Researcher: How can a binder grip a surface that mixes hydrophobic side chains with charges and exposed loop backbone? That is the problem posed by this site on an arrestin-like N-terminal domain-containing protein from Cyanophyceae.

The target sequence is: MIRFYFDADVDSLEVSSDLTGSCTWIPDGKNKENSLTLTIGWRTEGRGSIDSEIIYETELIQSETTYFKCKIPVAGPISYDGKLLRIIWEIVVSRRKWLGKDTLKTQIVRVIPQQKR

The starting minibinder, of 92 residues, is: DTFYPFPKDEEAVEAARKALREAAKNGYEPPEQVENGPTGQESFEPEVTVNGKVYEVTFISQGKYVNIFVNNKKYQVSLEEFKKMIEAARRQ

Computed backbone of the complex, before any changes:
């Protein structure tokens, strides 16, 4: 079981703000000796190569709650839904394998421009 | 190195330059940034051709930056530099 808790609305995270919260990992016995990683970053969708950047990475501890605090870059990129390009921010919990990673849980987050104060 | 790892980068730069000329022709202006106000967001999505290949270019202004995506690959310039690039493109 993987469970997220967020201190703020993940559907409207301003650039320069902090994405804070926690992730609780309760293994089901079959995941003994596995290593789980939490990453926060963005990726593109569209034609051509995928571009991406991981801006935060931490390891999860079995049967524990892991806290995270990740500053969203001032330059973004912001989340974007264009005709041919999408920019998707996400929190990903994954397990390493010999040939790549297994994604166990994904939380889409929405990064927006700074709002009026 | 004898590899040309930059031909894709050079084509991306040329695609961005062609996209800037399209932006200039279409009167694209990034939003003004005002103190204590919201940061503006504007986008422009031309398709251009370089060496017989079609490139999809997206300009996304955000704060003091412009993110330029060329076939999904991000490049970033300052808003000030981008304004100079647009003005230069208008003269060509």
């Amino acid at each position: 079981m993987i469970r997220f808790y967020f201190d703020a609305d993940v559907d409207s995270l301003e650039v320069s703000s902090d994405l804070t919260g926690s992730c609780t990992w309760i293994p089901d016995g079959k995941n003994k000796e596995n290593s789980l990683t939490l990453t926060i970053g963005w990726r593109t969708e569209g034609r051509g190569s995928i571009d991406s950047e991981i801006i935060y990475e931490t390891e999860l501890i079995q049967s524990e709650t892991t806290y995270f605090k990740c500053k969203i870059p001032v330059a973004g990129p912001i989340s974007y839904d264009g005709k041919l390009l999408r920019i998707i921010w996400e929190i990903v919990v994954s397990r390493r394998k010999w040939l790549g990673k297994d994604t166990l849980k994904t939380q889409i987050v929405r990064v927006i421009p700074q709002q009026k104060r | 190195d004898t590899f040309y790892p930059f031909p894709k980068d050079e084509e991306a730069v040329e695609a961005a330059r062609k996209a800037l000329r399209e932006a200039a022709k279409n009167g694209y202006e990034p939003p003004e940034q005002v103190e204590n106000g919201p940061t503006g967001q504007e986008s422009f999505e031309p398709e251009v051709t370089v060496n017989g290949k079609v490139y999809e270019v997206t300009f996304i202004s955000q704060g003091k930056y412009v993110n330029i995506f060329v076939n999904n690959k991000k490049y970033q310039v300052s808003l000030e530099e981008f304004k100079k690039m647009i003005e230069a493109a208008r003269r060509q």

Modeller: It must cover nonpolar surface while giving partners to any polar groups it buries. All structures and outcomes here are model predictions, not experimental results. Each candidate is compared with the parent sequence, the best design so far, and only an improvement replaces it.

Researcher: The first candidate changes binder proline 38 to tyrosine and phenylalanine 69 to methionine. The loop proline touches target Lys116; the phenylalanine, on strand 3, meets target Thr44, Leu85 and Ile87. How do you rate the pair?

Modeller: Very harmful, most likely. No reliable bound arrangement emerges. Losing a rigid proline or an aromatic ring could be responsible, but the edits cannot be separated.

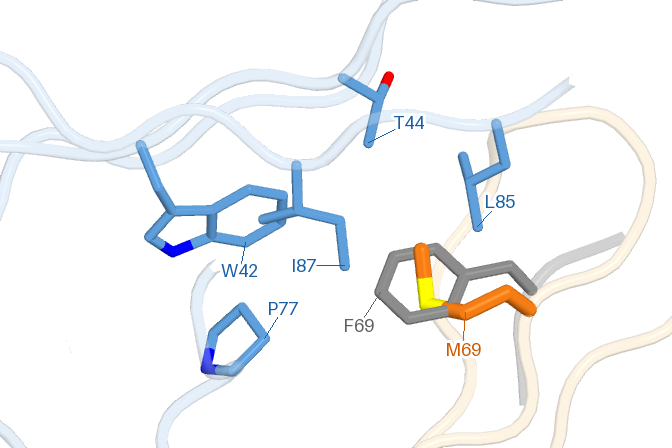
Phenylalanine 69 to methionine near target Thr44, Leu85 and Ile87, with the old side chain gray, the new one orange and target residues blue. These views use one predicted model apiece and draw its polar contacts as dashes; the discussion ignores those that don't recur across predictions.

Researcher: On binder strand 2, Glu56 pairs with target Arg47 and touches Leu84; on strand 4, Lys73 touches target Asp51. Do glutamate 56 to lysine and lysine 73 to leucine improve on the parent sequence?

Modeller: No, predicted binding declines. The Leu84 and Asp51 contacts survive, but the salt bridge goes. Placing a positive charge beside Arg47 plausibly hurts, though the leucine may contribute.

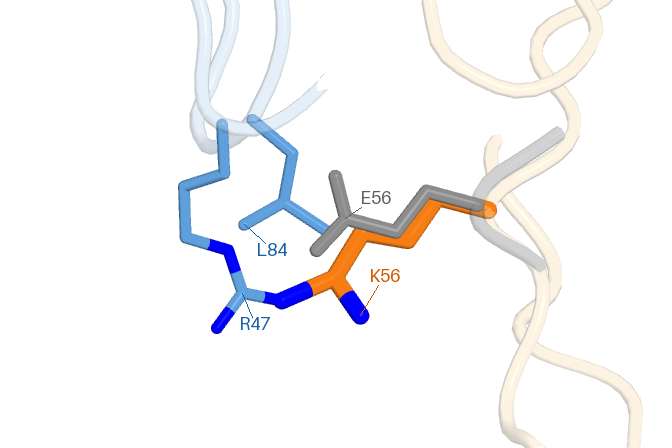
Glutamate 56 to lysine beside target Arg47 and Leu84.

Researcher: Binder Gln62, on strand 2, hydrogen-bonds to the backbone of target Val74 and rests against Ile78. How does binding shift, if at all, with glutamine 62 to tryptophan?

Modeller: It shifts sharply downward in the prediction, with no dependable placement of the binder. The bulky indole probably fits poorly where a slender amide reaches the backbone.

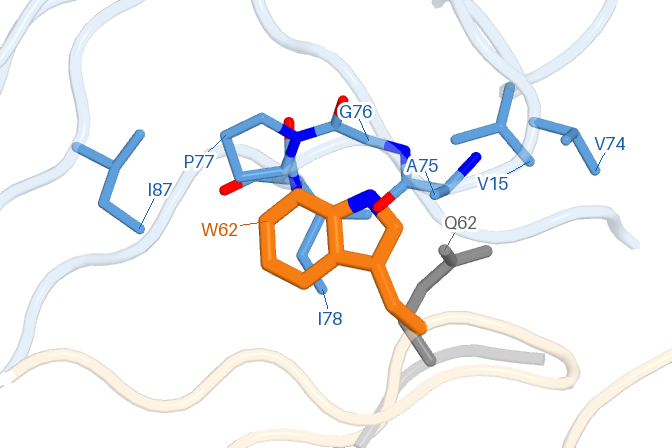
Glutamine 62 to tryptophan, overlaid on the earlier pose near target Val74 and Ile78.

Researcher: Binder Lys74, on strand 4, lies against target Trp42 and Pro77, and its backbone bonds to Asp51. Rate lysine 74 to arginine.

Modeller: Neutral, most likely. Arginine keeps those contacts, adding a salt bridge to target Glu53 and hydrogen bonds to the Ala75 and Gly76 backbone. The contacts do not explain the lack of gain.

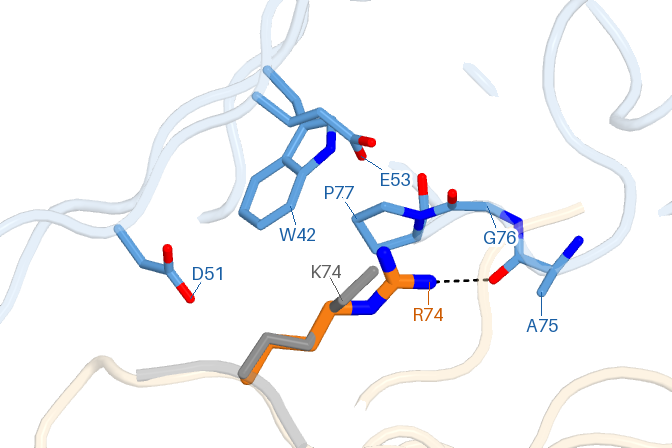
Lysine 74 to arginine among target Trp42, Glu53 and Pro77.

Researcher: Next come glutamate 56 to aspartate, at the binder's bridge to target Arg47, and threonine 58 to valine, where strand 2 covers target Tyr80 and Leu85. Is binding better?

Modeller: Yes, predicted binding improves, and both edits enter the parent sequence. Asp56 keeps the bridge and now packs against Arg47, while binder Val58 and Glu45 reach target Leu84. Binder Gln62 loses its hydrogen bond. A shorter acid and a nonpolar valine may fit more snugly, though neither is tested alone.

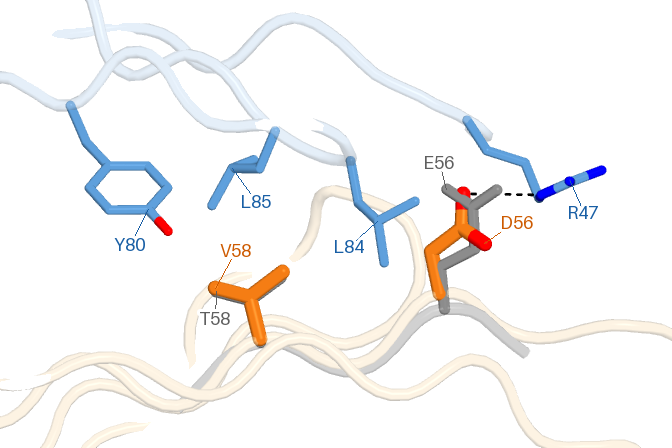
Threonine 58 to valine and glutamate 56 to aspartate, with target Arg47, Tyr80, Leu84 and Leu85.

Researcher: Consider binder glutamate 45 to leucine, aspartate 56 to glutamate, phenylalanine 69 to isoleucine and glutamine 76 to arginine. Glu45, on strand 1, bonds to target Tyr80 and the Lys83 and Leu84 backbone. Asp56 holds target Arg47, Phe69 covers target Leu85 and Ile87, and Gln76, on strand 4, grazes target Ala75. Does binding shift?

Modeller: It is predicted to fall steeply, leaving no trustworthy complex. Removing Glu45's hydrogen bonds and the aromatic ring are plausible causes among the four edits.

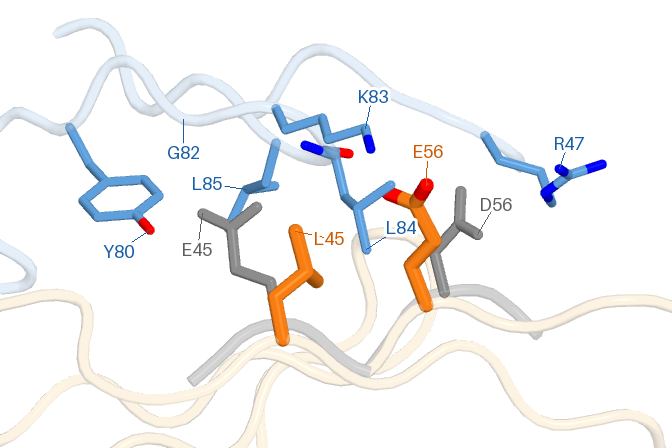
Glutamate 45 to leucine and aspartate 56 to glutamate, overlaid on the earlier pose near target Arg47 and Tyr80.

Researcher: Binder Gln41 sits in a loop against target Ile78 and Pro113. Rate glutamine 41 to threonine.

Modeller: Beneficial, most likely, so it is carried forward. Threonine keeps only Pro113, but binder Val54 gains target Arg47 and binder Gln62 regains its hydrogen bond. The shorter side chain may let the sheet settle better.

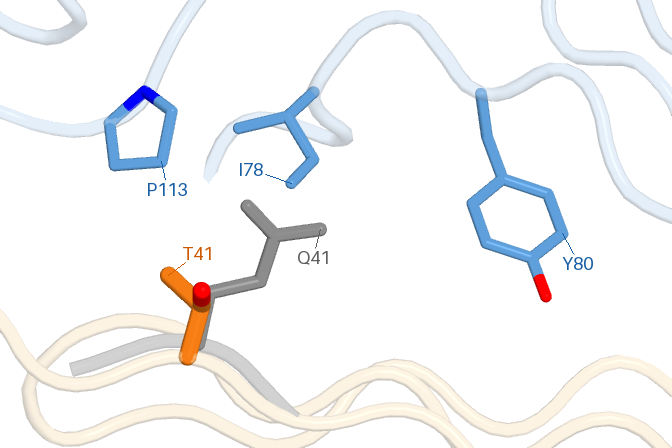
Glutamine 41 to threonine near target Ile78 and Pro113.

Researcher: At that same contact with target Pro113, does threonine 41 to valine improve on the new parent sequence?

Modeller: No, predicted binding is on a par, and threonine stays. Valine touches target Ile78 as well as Pro113. The two residues have similar shapes, suggesting that the hydroxyl matters little.

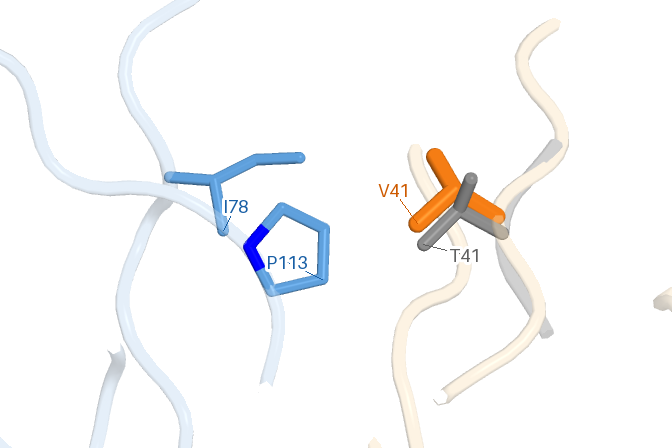
Threonine 41 to valine beside target Ile78 and Pro113.

Researcher: Now take binder glutamate 45 to arginine, glutamate 47 to aspartate, valine 58 to isoleucine and lysine 73 to methionine. On the target, the old residues respectively engage the Tyr80 loop, Arg47 by a salt bridge from strand 1, Tyr80 and Leu85, and Ser49 through Asp51. How does binding respond?

Modeller: Modelled binding drops a long way. Arg45 only skims the loop, Asp47 loses the bridge and Ile58 loses target Tyr80, while Met73 keeps its packing but loses a hydrogen bond. Disrupting both acids' contacts probably contributes.

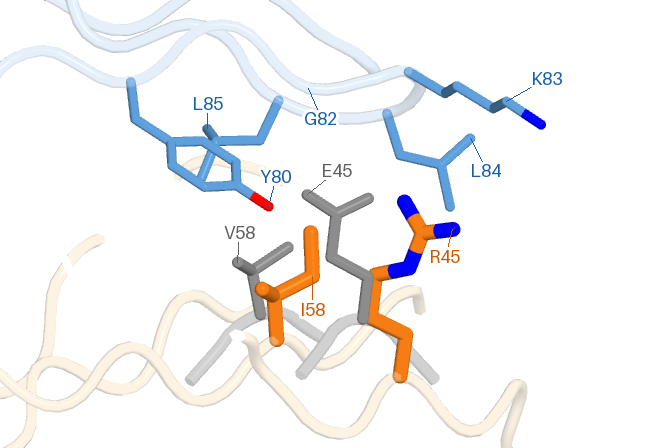
Glutamate 45 to arginine and valine 58 to isoleucine near target Tyr80, Leu84 and Leu85.

Researcher: Binder Glu47 and Asp56 both pair with target Arg47. On strand 3, Tyr65 covers target Val74 and Ala75, and Asn67 bonds to Ala75's backbone. Rate glutamate 47 to alanine, aspartate 56 to asparagine, tyrosine 65 to valine and asparagine 67 to isoleucine together.

Modeller: Strongly harmful, most likely. Both salt bridges vanish, Val65 misses target Val74, and Ile67 trades the hydrogen bond for contact with target Pro77. Leaving Arg47 without these acids may be part of the cost.

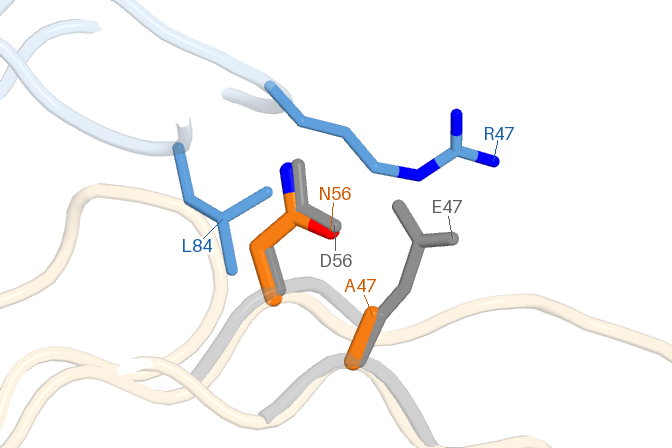
Aspartate 56 to asparagine and glutamate 47 to alanine beside target Arg47 and Leu84.

Researcher: Binder Ile60, on strand 2, nestles against target Ile78 and Tyr80. Does isoleucine 60 to phenylalanine improve binding?

Modeller: No, predicted binding declines greatly. The ring additionally reaches target Ile87, but binder Glu45 loses some of its loop contacts and Thr41 leaves target Pro113. The added bulk seems to displace its neighbours.

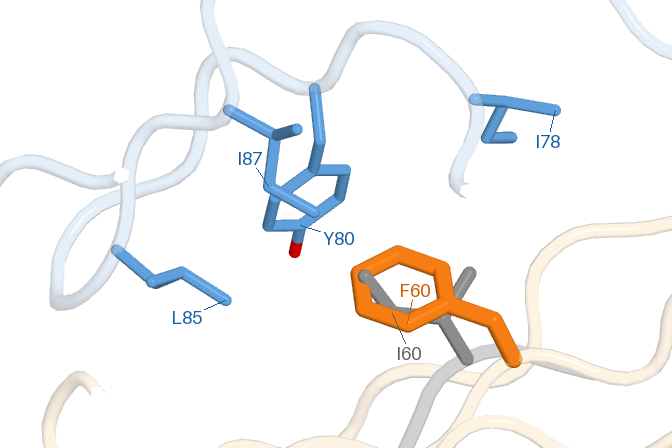
Isoleucine 60 to phenylalanine among target Ile78, Tyr80 and Ile87.

Researcher: What shift, if any, follows binder glutamate 45 to asparagine, glutamate 47 to valine, valine 54 to leucine and phenylalanine 69 to leucine? The first position holds the target's Tyr80 loop, the middle two its Arg47, and the last its Thr44, Leu85 and Ile87.

Modeller: A large downward one is predicted, with no convincing bound pose. Several anchors change at once, so the cause remains open.

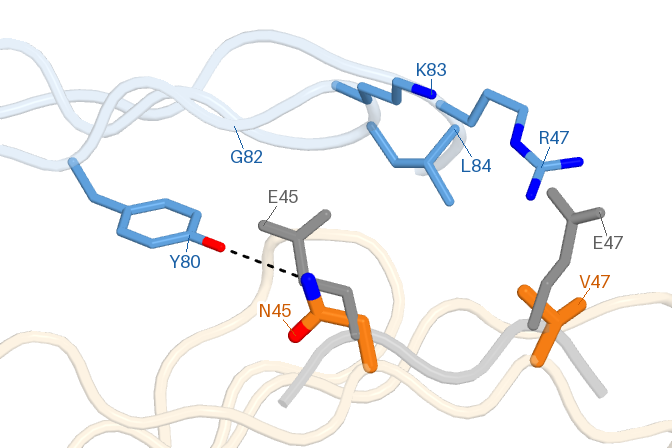
Glutamate 45 to asparagine and glutamate 47 to valine near target Arg47 and Tyr80.

Researcher: Rate valine 34 to isoleucine, at a binder loop position without lasting target contact.

Modeller: Neutral, most likely. Isoleucine also stays off the target, which presumably explains it.

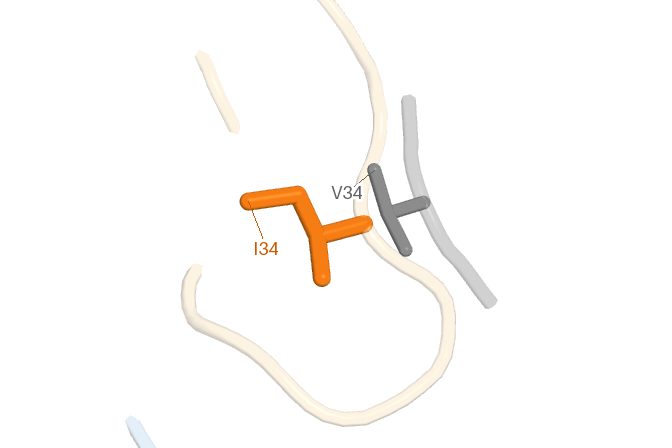
Valine 34 to isoleucine, with no target residue close enough to draw.

Researcher: Binder Lys74 still meets target Trp42, Pro77 and Asp51, while Ile86, in helix 2, has no stable target partner. Does lysine 74 to arginine with isoleucine 86 to leucine beat the parent sequence?

Modeller: No, computed binding is about level. Arginine again adds target Glu53, Ala75 and Gly76, and leucine adds nothing. The cost of shedding water may offset the new polar bonds.

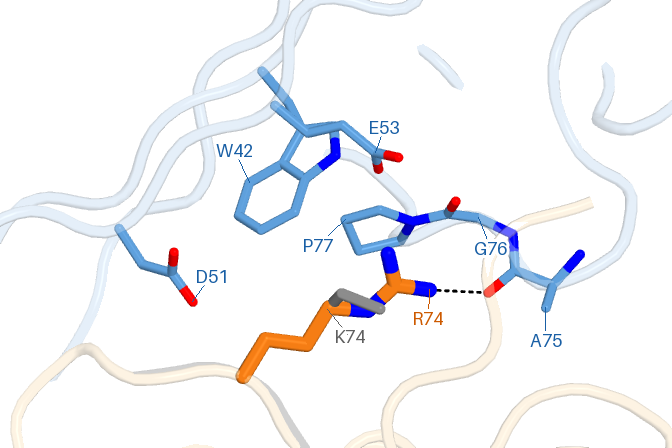
Lysine 74 to arginine near target Glu53, Ala75 and Gly76.

Researcher: Binder Gln62 now bonds to target Val74 and touches Ile78 and Pro113; binder Gln76 brushes target Ala75. Do glutamine 62 to tyrosine and glutamine 76 to lysine shift binding?

Modeller: They shift it far downward in the prediction. Tyrosine bonds to the backbone of target Ala75 and Gly76 instead, binder Asn67 loses its bond there, and Lys76 has no steady partner. As with tryptophan, crowding is a reasonable suspicion.

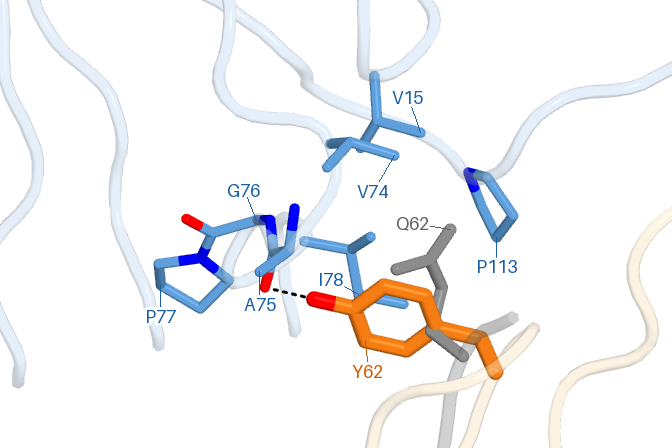
Glutamine 62 to tyrosine beside target Val74, Ala75 and Gly76.

Researcher: Rate glutamate 45 to glutamine alone. This binder acid lies along target Tyr80, Gly82, Lys83 and Leu84, bonding to the tyrosine and the loop backbone.

Modeller: Harmful, most likely. Only the Tyr80 hydrogen bond remains. Glutamine is nearly the same size, so the loop probably favors a carboxylate, whose oxygens can both accept bonds from backbone NH groups.

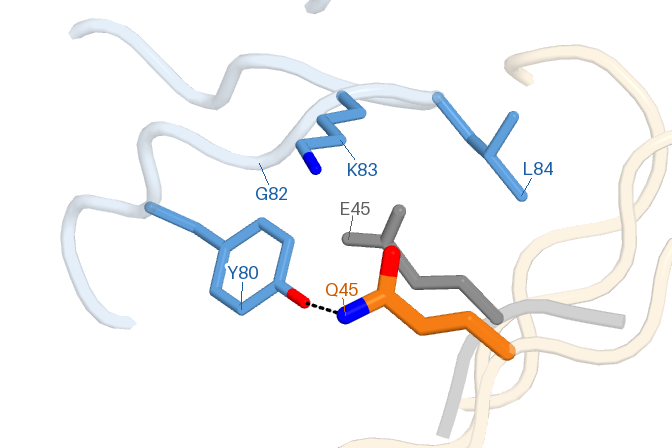
Glutamate 45 to glutamine against target Tyr80, Gly82, Lys83 and Leu84.

Researcher: Returning to the binder's bond with target Val74, does glutamine 62 to phenylalanine improve binding?

Modeller: No, predicted binding declines. The ring contacts target Ala75, Gly76, Ile78 and Pro113 but cannot supply that hydrogen bond. Broader packing apparently fails to replace a well-fitted amide.

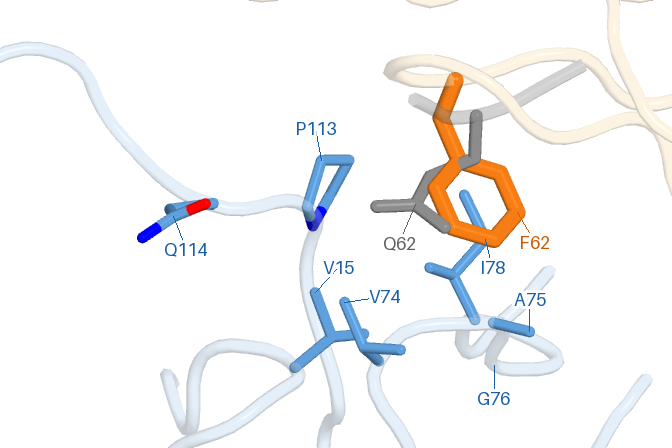
Glutamine 62 to phenylalanine near target Val74, Ile78 and Pro113.

Researcher: Take binder proline 5 to valine, proline 46 to isoleucine, serine 61 to alanine and lysine 74 to arginine. Pro5, in a loop, and Ser61, on strand 2, lack steady target contacts. Pro46, on strand 1, grazes target Leu84, and Lys74 lies against target Trp42 and Pro77. Does binding move?

Modeller: It shifts upward in the prediction, and all four edits join the parent sequence. Arginine makes its familiar extra bonds; the others gain no contacts. Since arginine is neutral in earlier candidates, the others probably matter. Replacing a strand proline could steady the sheet, but nothing isolates that effect.

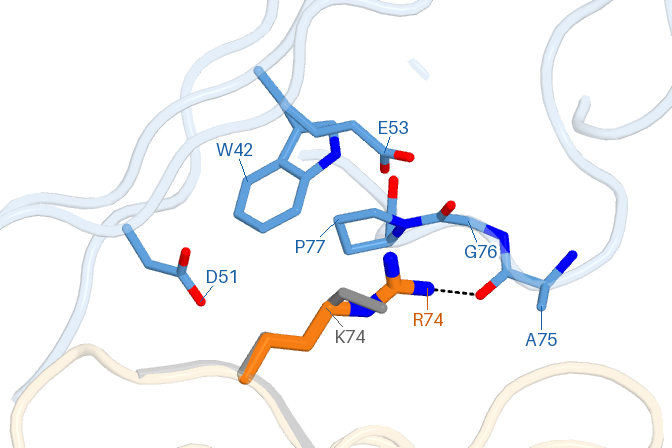
Lysine 74 to arginine with target Trp42, Glu53 and Pro77.

Researcher: Rate threonine 2 to glutamine with serine 43 to isoleucine. Binder Thr2 is a loop residue without steady target contact, and Ser43, on strand 1, hydrogen-bonds to target Tyr80.

Modeller: Neutral, most likely, so neither is kept. Gln2 stays unengaged, and Ile43 lies against Tyr80 without the bond. Nonpolar packing may compensate.

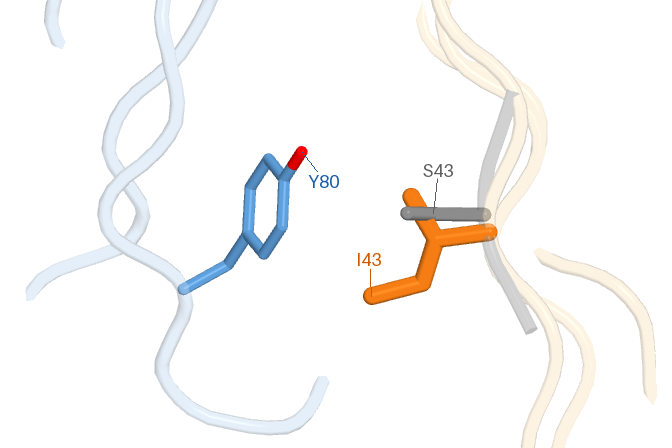
Serine 43 to isoleucine beside target Tyr80.

Researcher: Which design is best overall?

Modeller: The one carrying Val5, Thr41, Ile46, Asp56, Val58, Ala61 and Arg74. It is predicted to bind far better than the start, with a confidently modelled interface.

Its sequence is: DTFYVFPKDEEAVEAARKALREAAKNGYEPPEQVENGPTGTESFEIEVTVNGKVYDVVFIAQGKYVNIFVNNKRYQVSLEEFKKMIEAARRQ

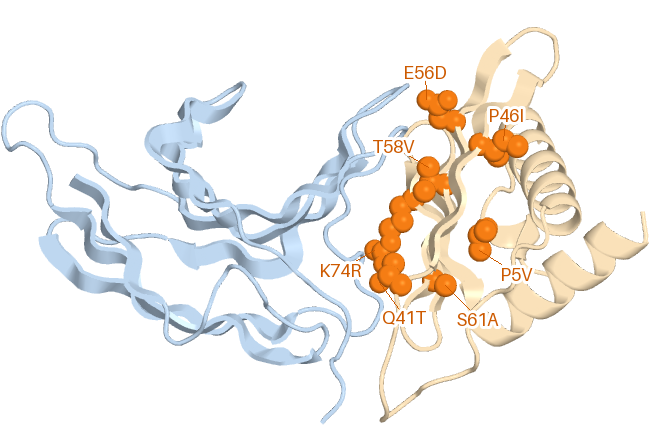
The final complex, with the target pale blue, the binder pale orange and side chains that differ from the start as orange spheres.

Researcher: What does this target want from a binder?

Modeller: The predictions favor a closely fitted hydrophobic centre bordered by specific polar partners. Binder Val58, Ile60 and Phe69 cover target Ile78, Tyr80, Leu85 and Ile87. Binder Glu45 offers a carboxylate to the Tyr80 loop, while Glu47 and Asp56 pair with target Arg47. The amides of binder Gln62, Asn67 and Asn72 bond to exposed target backbone. A small branched residue suits binder position 41, and either lysine or arginine serves at 74.

The predictions disfavor aromatic rings at binder positions 60 and 62, and removing the charge at 45, each supported by a single edit. Keeping Phe69 and the acids at 47 and 56 also looks prudent, though that evidence comes only from combined edits. Above all, they discourage adding contacts at the expense of the polar bonds already in place.